# Mutating a nanobody against small ribosomal subunit protein uS8

The target was small ribosomal subunit protein uS8: MYTDPIADYLTRVRNAVAANHKVVEIPASNLKKEITKILFDQGYILSYKFEQNTVQGSIKIALKYDKDTKEPVIKDIQRISKPGLRKYAGAAKLPRILNGLGIAIVSTSKGLMTGKQAKQLNVGGEVICYVY

The starting nanobody, numbered sequentially along its chain, was: QVQLQESGGGLVQAGGSLRLSCAASGSIYSVFIMGWYRQAPGKQRELVAHSTRRGRTNYADSVKGRFTISRDNAKNTVYLQMNSLKPEDTAVYYCNALILLRSGLPVEYWGQGTQVTVSS

This is the structural model for those sequences.
């Protein structure tokens, strides 16, 4: 059923946000860990922890909500590049998400980073997902 | 090629209402986020509202409670219901969308704008 572990990660985060859960736990992988670090660094999640509770390990993500309105900080998160239909861009063509209100996450030869960071480093790569 | 076509602008008295619509057409694989920005003379373009495909919305503080965004995913169309209009709402309103093309990457598209004028 799930042949795209990154799509599964993004769906679990999106569903947990929609259900107003405080924490979501997701089976770990290196790419998922790197996405999680970017979400934290960009202010989309409150905190995270990597646990080696199984051979695969797990990622616990504390989801972030506005203190007053209770609205989730993550409004949307979507897979762009998929197995069977990969999406690549050179640095100059990296997508700008909603005039800068969101971010694109890009897998480059210099690592996983935001589209803005990749553009600043003049590197392109695989456009993994966007967050808004 | 993708086009965003706005409609529904015009002149209205303060306290009145208008409904804007914007339809996306062209070689579209999926429309992710749709919304509205506005730009008053001499000011920077500012966000008014966005709607995700699943209906989660985001509004500028200045329009909360007065404006309602909605969308019809089957028609790739977004609507902005503007109630209790004020003279400071006067601006050119631009449709905005994040669209995944069948042959390409997500691209942010803009309409040409529709004038909304609110008289006192």
């Amino acid at each position: 059923m799930y042949t795209d572990p990154i799509a599964d990660y993004l769906t679990r985060v999106r569903n947990a946000v929609a259900a107003n859960h405080k924490v979501v736990e997701i089976p770990a992988s290196n790419l998922k860990k790197e996405i999680t670090k970017i979400l934290f660094d960009q202010g989309y999640i409150l905190s995270y922890k990597f646990e080696q509770n199984t051979v695969q390990g797990s990622i616990k993500i504390a989801l972030k909500y506005d203190k007053d309105t209770k609205e989730p900080v993550i409004k949307d998160i979507q897979r762009i590049s998929k197995p069977g239909l990969r999406k690549y861009a050179g640095a100059a063509k990296l997508p700008r998400i909603l005039n800068g209100l969101g971010i694109a996450i890009v897998s480059t030869s210099k690592g996983l980073m935001t589209g803005k960071q990749a553009k600043q480093l003049n590197v392109g790569g695989e456009v993994i997902c966007y967050v808004y | 090629q993708v086009q965003l076509q706005e409609s529904g602008g015009g002149l209205v008295q303060a306290g009145g209402s208008l409904r804007l619509s914007c339809a996306a057409s062209g070689s579209i694989y999926s429309v992710f986020i749709m919304g509205w920005y506005r730009q008053a003379p001499g000011k920077q373009r500012e966000l008014v509202a966005h709607s995700t495909r699943r209906g989660r919305t985001n509004y500028a503080d200045s329009v909360k409670g007065r404006f309602t965004i909605s969308r019809d995913n089957a028609k790739n169309t977004v609507y902005l219901q503007m109630n209790s209009l004020k003279p400071e709402d006067t601006a050119v309103y631009y449709c905005n969308a994040l669209i995944l093309l069948r042959s390409g990457l997500p691209v942010e598209y803009w309409g040409q704008g529709t004038q909304v004028t609110v008289s006192s």

All structures and binding effects described here were computed, and none was measured.

## Design 1: I33V/R54T

The binder's Ile33, in CDR1, rested against target Leu98, Tyr130 and Tyr132, while its Arg54, in CDR2, lay near target Arg14. Relative to the starting nanobody, I33V/R54T was predicted to benefit binding.

Val33 kept the Leu98 and Tyr132 contacts, and Thr54 had no steady partner. Binder Thr52 now reached target Lys75, and the binder's own Leu98 met the target's Leu98. Relief of charge repulsion and a closer fit could each have helped. Both mutations were carried forward in the incumbent, the best design so far.

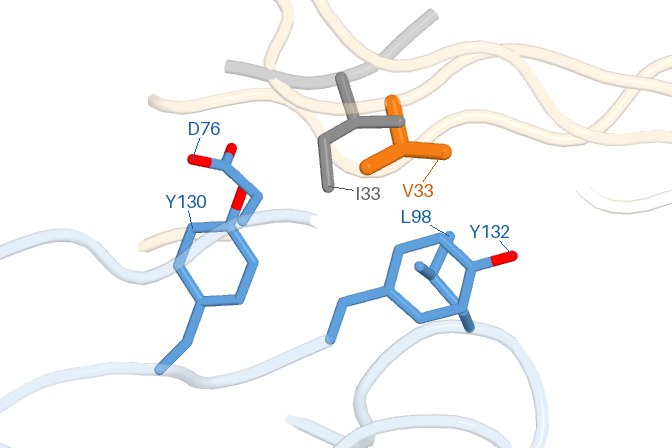
I33V, with the old side chain gray, the new one orange, and target Asp76, Leu98, Tyr130 and Tyr132 blue. Throughout, dashed lines are the polar contacts of just the one model drawn; some don't hold up in repeat predictions, and the text doesn't count them.

## Design 2: H50I

His50, in CDR2, touched target Leu98 and Tyr132 and hydrogen-bonded to the latter. In the H50I variant, the binder's modelled hold on the target was far weaker.

No reliable bound arrangement emerged. Isoleucine branches close to the backbone and may have fitted poorly where a flat ring had sat. His50 stayed.

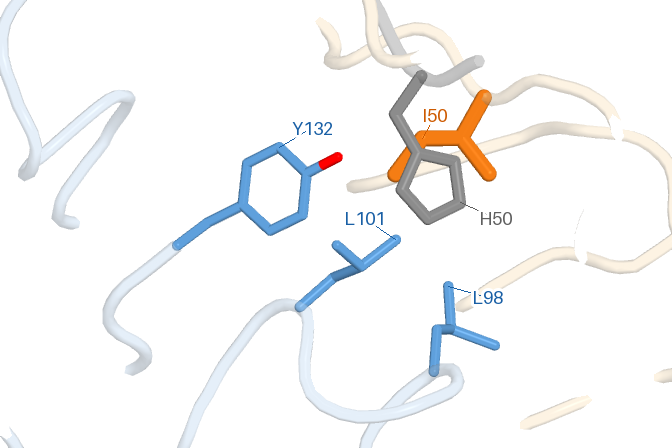
H50I beside target Leu98, Leu101 and Tyr132.

## Design 3: T52K/R56K

In CDR2, Thr52 lay against target Lys75 and Tyr132, while Arg56 formed a salt bridge with target Glu71 and touched Pro72 and Lys75. Predicted binding strength for T52K/R56K was far lower than for the incumbent.

The variant could not be placed with confidence and was dropped. Lys52 may have been repelled by target Lys75, or Lys56 may have been a poor substitute for arginine with its broad guanidinium group.

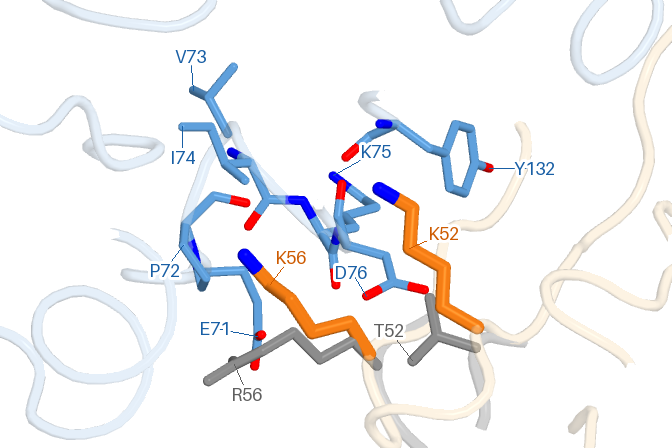
T52K/R56K laid onto the earlier design's pose, near target Glu71, Pro72, Lys75 and Tyr132.

## Design 4: V33I

This mutation restored isoleucine where the binder's Val33 touched target Leu98 and Tyr132. V33I was expected to lower affinity for the target.

Ile33 regained target Tyr130, but binder Thr52 lost target Lys75 and the two Leu98 residues parted. The extra carbon probably held neighbouring surfaces apart. Because Thr54 was unchanged, this comparison isolated a predicted benefit of valine, which was retained.

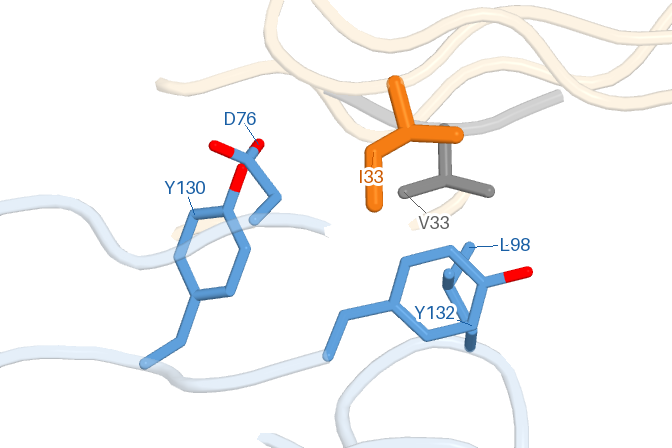
V33I among target Asp76, Leu98, Tyr130 and Tyr132.

## Design 5: R56S

Serine replaced the binder's Arg56, which paired with target Glu71 and lay along Pro72 and Lys75. Relative to the incumbent, R56S was predicted to be highly detrimental to binding.

The modelled complex was too uncertain to interpret. A short, neutral serine presumably supplied neither the salt bridge nor the packing of a long side chain, and Arg56 stayed.

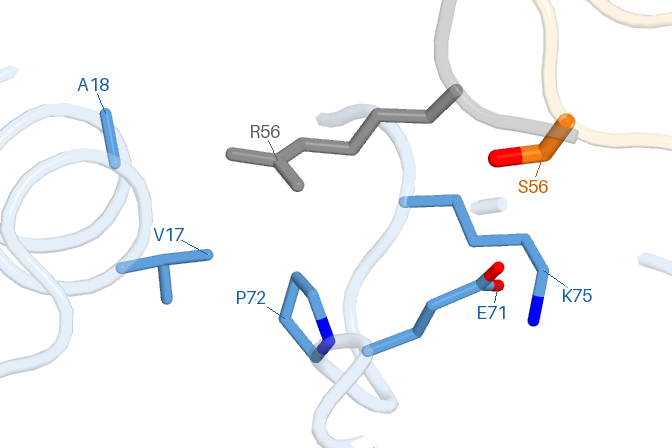
R56S with target Val17, Ala18, Glu71, Pro72 and Lys75.

## Design 6: V33F/A97W

Aromatic residues replaced the binder's Val33, which contacted target Leu98 and Tyr132, and CDR3's Ala97, which had no steady target contact. In the V33F/A97W variant, the computed hold on the target was much weaker.

No dependable pose was found, and neither mutation was kept. Crowding at position 33 would agree with the isoleucine result, although the bulky tryptophan could also have disturbed the base of CDR3.

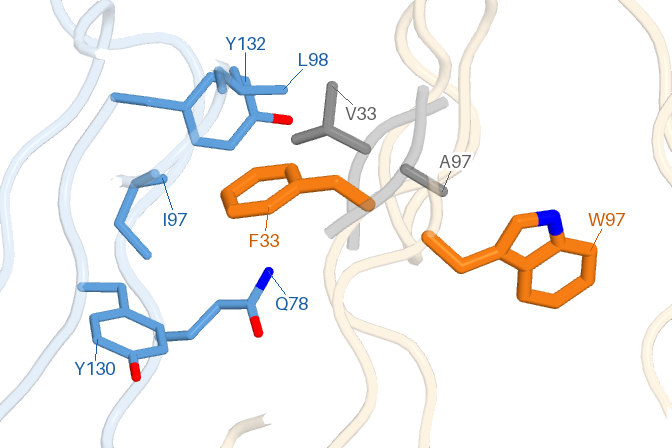
V33F/A97W near target Gln78, Ile97, Leu98, Tyr130 and Tyr132.

## Design 7: L100R

Leu100, in CDR3, made no consistent contact with the target. Predicted binding strength for L100R was higher than for the incumbent.

Arg100 only grazed target Ile80 and Lys87, but contacts shifted elsewhere. Binder Pro106 gained packing and a backbone hydrogen bond with target Tyr130, and framework Tyr37 reached target Leu101. Meanwhile, binder Phe32 left Tyr130, and His50 lost both its packing and its hydrogen bond with target Tyr132. The benefit may therefore have come indirectly, from a resettled CDR3. This variant became the incumbent.

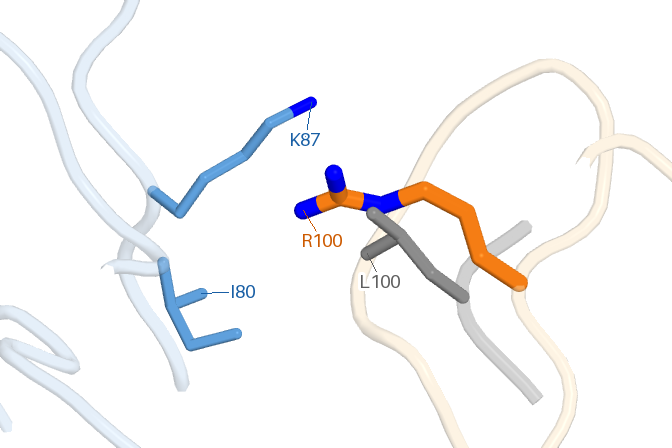
L100R beside target Ile80 and Lys87.

## Design 8: P106L

Pro106, in CDR3, now sat against target Ile80 and Tyr130, its backbone hydrogen-bonded to the tyrosine. P106L was expected to lower affinity sharply.

The variant had no trustworthy binding pose and was set aside. Leucine is also hydrophobic, so the loss suggested that proline's compact shape or its restraint on the backbone mattered.

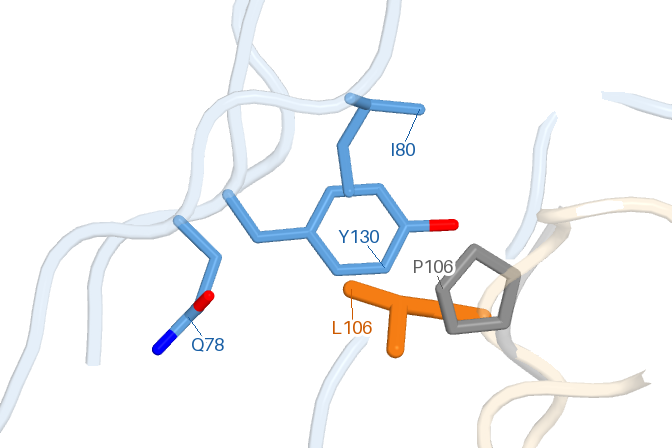
P106L laid onto the earlier design's pose, with target Gln78, Ile80 and Tyr130.

## Design 9: G104Y

Gly104, in CDR3, only brushed target Lys87. Relative to the incumbent, G104Y was predicted to be roughly neutral for binding.

Tyr104 found no steady partner on the target. Its ring probably faced solvent, where added bulk would neither help nor obstruct. The incumbent kept glycine.

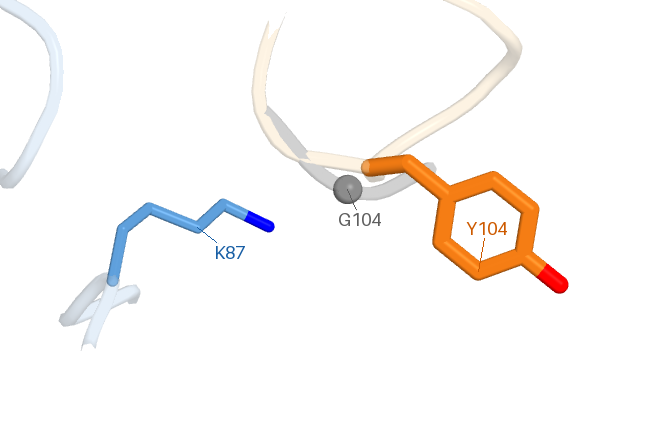
G104Y near target Lys87.

## Design 10: H50M/E108L

The binder's His50 touched target Leu98, as did CDR3's Glu108, which also hydrogen-bonded to the backbone of target Leu98 and Asn99. In the H50M/E108L variant, the modelled hold on the target was about unchanged.

Met50 contacted target Lys75. Leu108 lay against target Leu98, Asn99 and Leu101 and made a backbone-to-backbone hydrogen bond with Ile97. Binder Val33 traded target Leu98 for Leu101, and binder Leu98 gained both, but Tyr37 lost its hydrogen bond to the target backbone and its Asn99 contact. New hydrophobic packing apparently offset lost polar contacts. Neither mutation was carried forward.

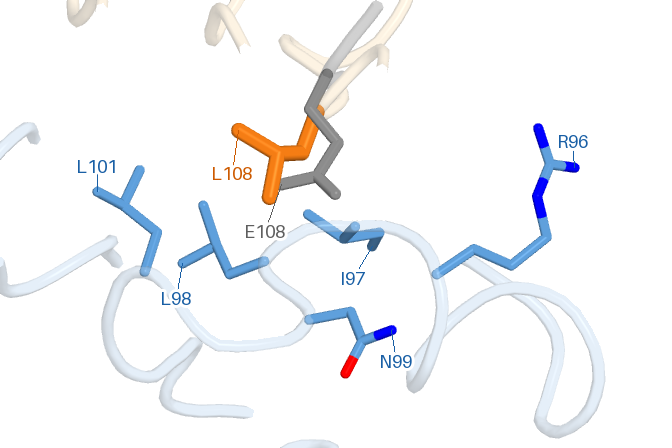
E108L with target Ile97, Leu98, Asn99 and Leu101.

## Design 11: V33I

Isoleucine again replaced the binder's Val33, which still touched target Leu98 and Tyr132, this time with Arg100 present. Computed binding strength was far lower than for the incumbent.

No credible complex emerged, and valine stayed. The penalty exceeded that in design 4, perhaps because the rearranged interface had less room, though no contacts were available to confirm this.

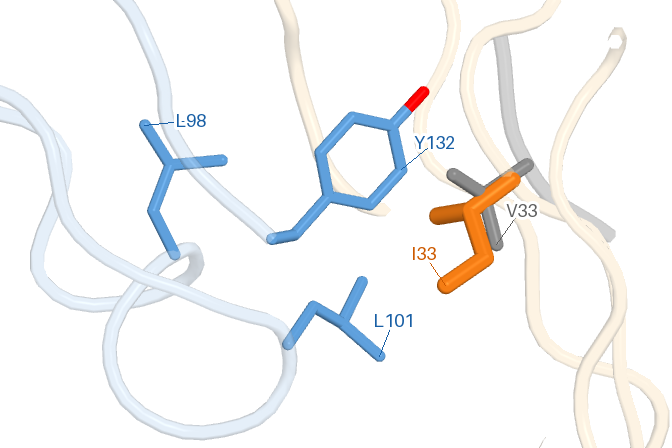
V33I beside target Leu98, Leu101 and Tyr132.

## Design 12: R100M/V107P

In CDR3, Arg100 lightly touched target Ile80 and Lys87, and Val107 just reached target Pro95. R100M/V107P was expected to lower affinity.

Met100 settled against Ile80, while Pro107 had no lasting target contact. Removing arginine may have undone its indirect benefit, or the new proline may have strained the loop. The pair was discarded.

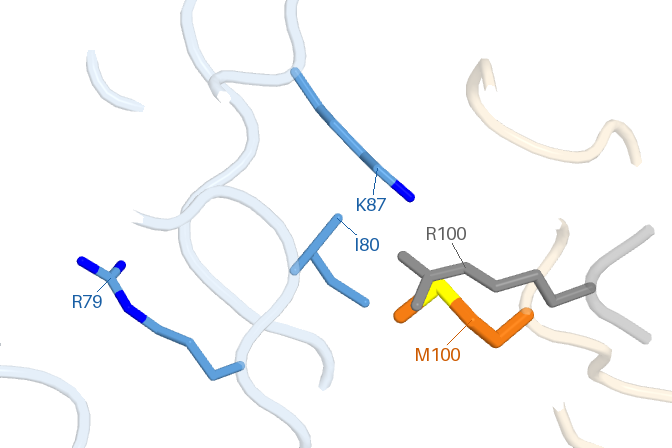
R100M with target Arg79, Ile80 and Lys87.

## Design 13: T52F

In the incumbent, CDR2's Thr52 contacted only target Tyr132. T52F was predicted to benefit binding.

Phe52 touched both Tyr132 and Lys75 on the target, plausibly because its ring could cover the tyrosine and the lysine's hydrocarbon stem together. Nearby, binder Arg53 gained a hydrogen bond to target Gln78 and Thr54 met target Asp76, although Tyr37 lost target Leu101. Phe52 joined the incumbent.

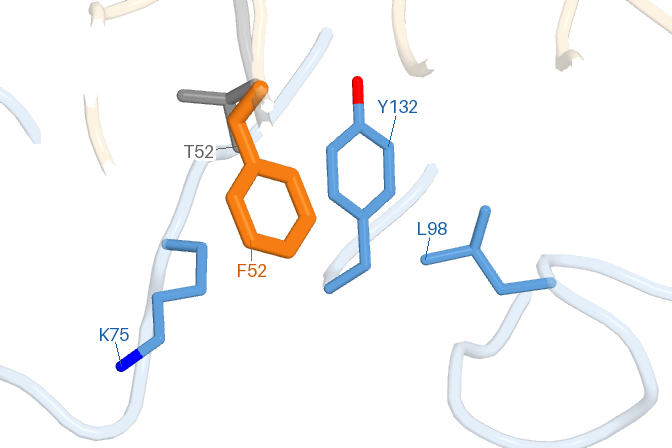
T52F among target Lys75, Leu98 and Tyr132.

## Design 14: P106L

With Phe52 present, leucine again replaced the binder's Pro106, which still contacted target Ile80 and Tyr130. In this variant, the modelled hold on the target was far weaker.

Once more the binder could not be reliably positioned. The added CDR2 contacts apparently could not compensate for losing proline, which was retained.

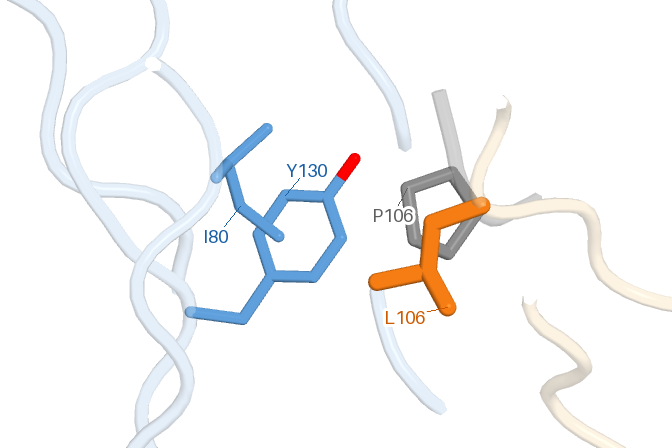
P106L beside target Ile80 and Tyr130.

## Design 15: R53N/P106F

CDR2's Arg53 hydrogen-bonded to target Gln78, while CDR3's Pro106 engaged target Ile80 and Tyr130. Predicted binding strength for R53N/P106F was far lower than for the incumbent.

The bound geometry was uncertain, and the variant was dropped. The leucine results made loss of proline a plausible cause, but shortening Arg53 may also have contributed.

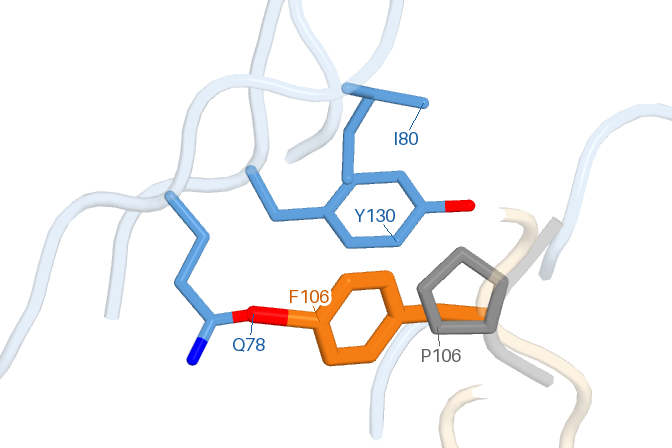
P106F with target Gln78, Ile80 and Tyr130.

## I33V/T52F/R54T/L100R and the target's preferences

The best design overall was design 13, carrying I33V/T52F/R54T/L100R: QVQLQESGGGLVQAGGSLRLSCAASGSIYSVFVMGWYRQAPGKQRELVAHSFRTGRTNYADSVKGRFTISRDNAKNTVYLQMNSLKPEDTAVYYCNALIRLRSGLPVEYWGQGTQVTVSS

Its predicted binding was far better than the starting nanobody's, and its interface was modelled with moderate confidence.

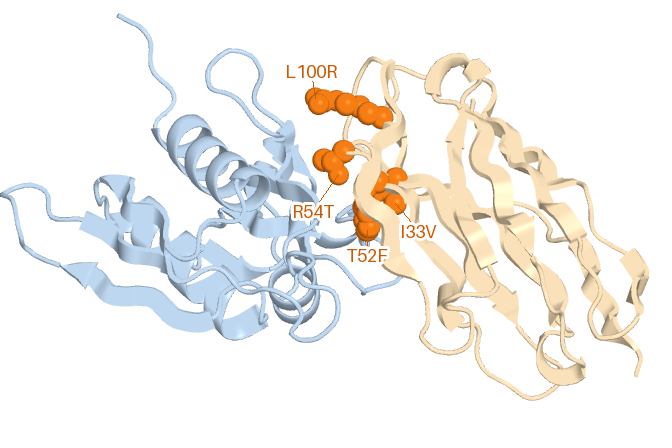
The whole final complex, with the target pale blue, the binder pale orange and the side chains changed by I33V/T52F/R54T/L100R as orange spheres.

The predictions favored closely fitted hydrophobic side chains on the binder: a small valine at 33 against target Leu98 and Tyr132, an aromatic ring at 52 against Lys75 and Tyr132, and proline at 106 against Ile80 and Tyr130. They also favored arginine at 56, paired with target Glu71, and at 100, where the effect seemed indirect.

Binder Tyr37 and Glu108 hydrogen-bonded to the target backbone around Leu98, although leucine at 108 was tolerated alongside Met50. Binder Leu47, Leu98, Leu105 and Trp110 supplied further packing but were never varied.

The predictions argued against enlarging Val33, replacing Pro106, shortening Arg56 or putting isoleucine at 50. Positive charge at 52 or 54, near target Lys75 and Arg14 respectively, also looked unfavorable, though that evidence came only from paired mutations.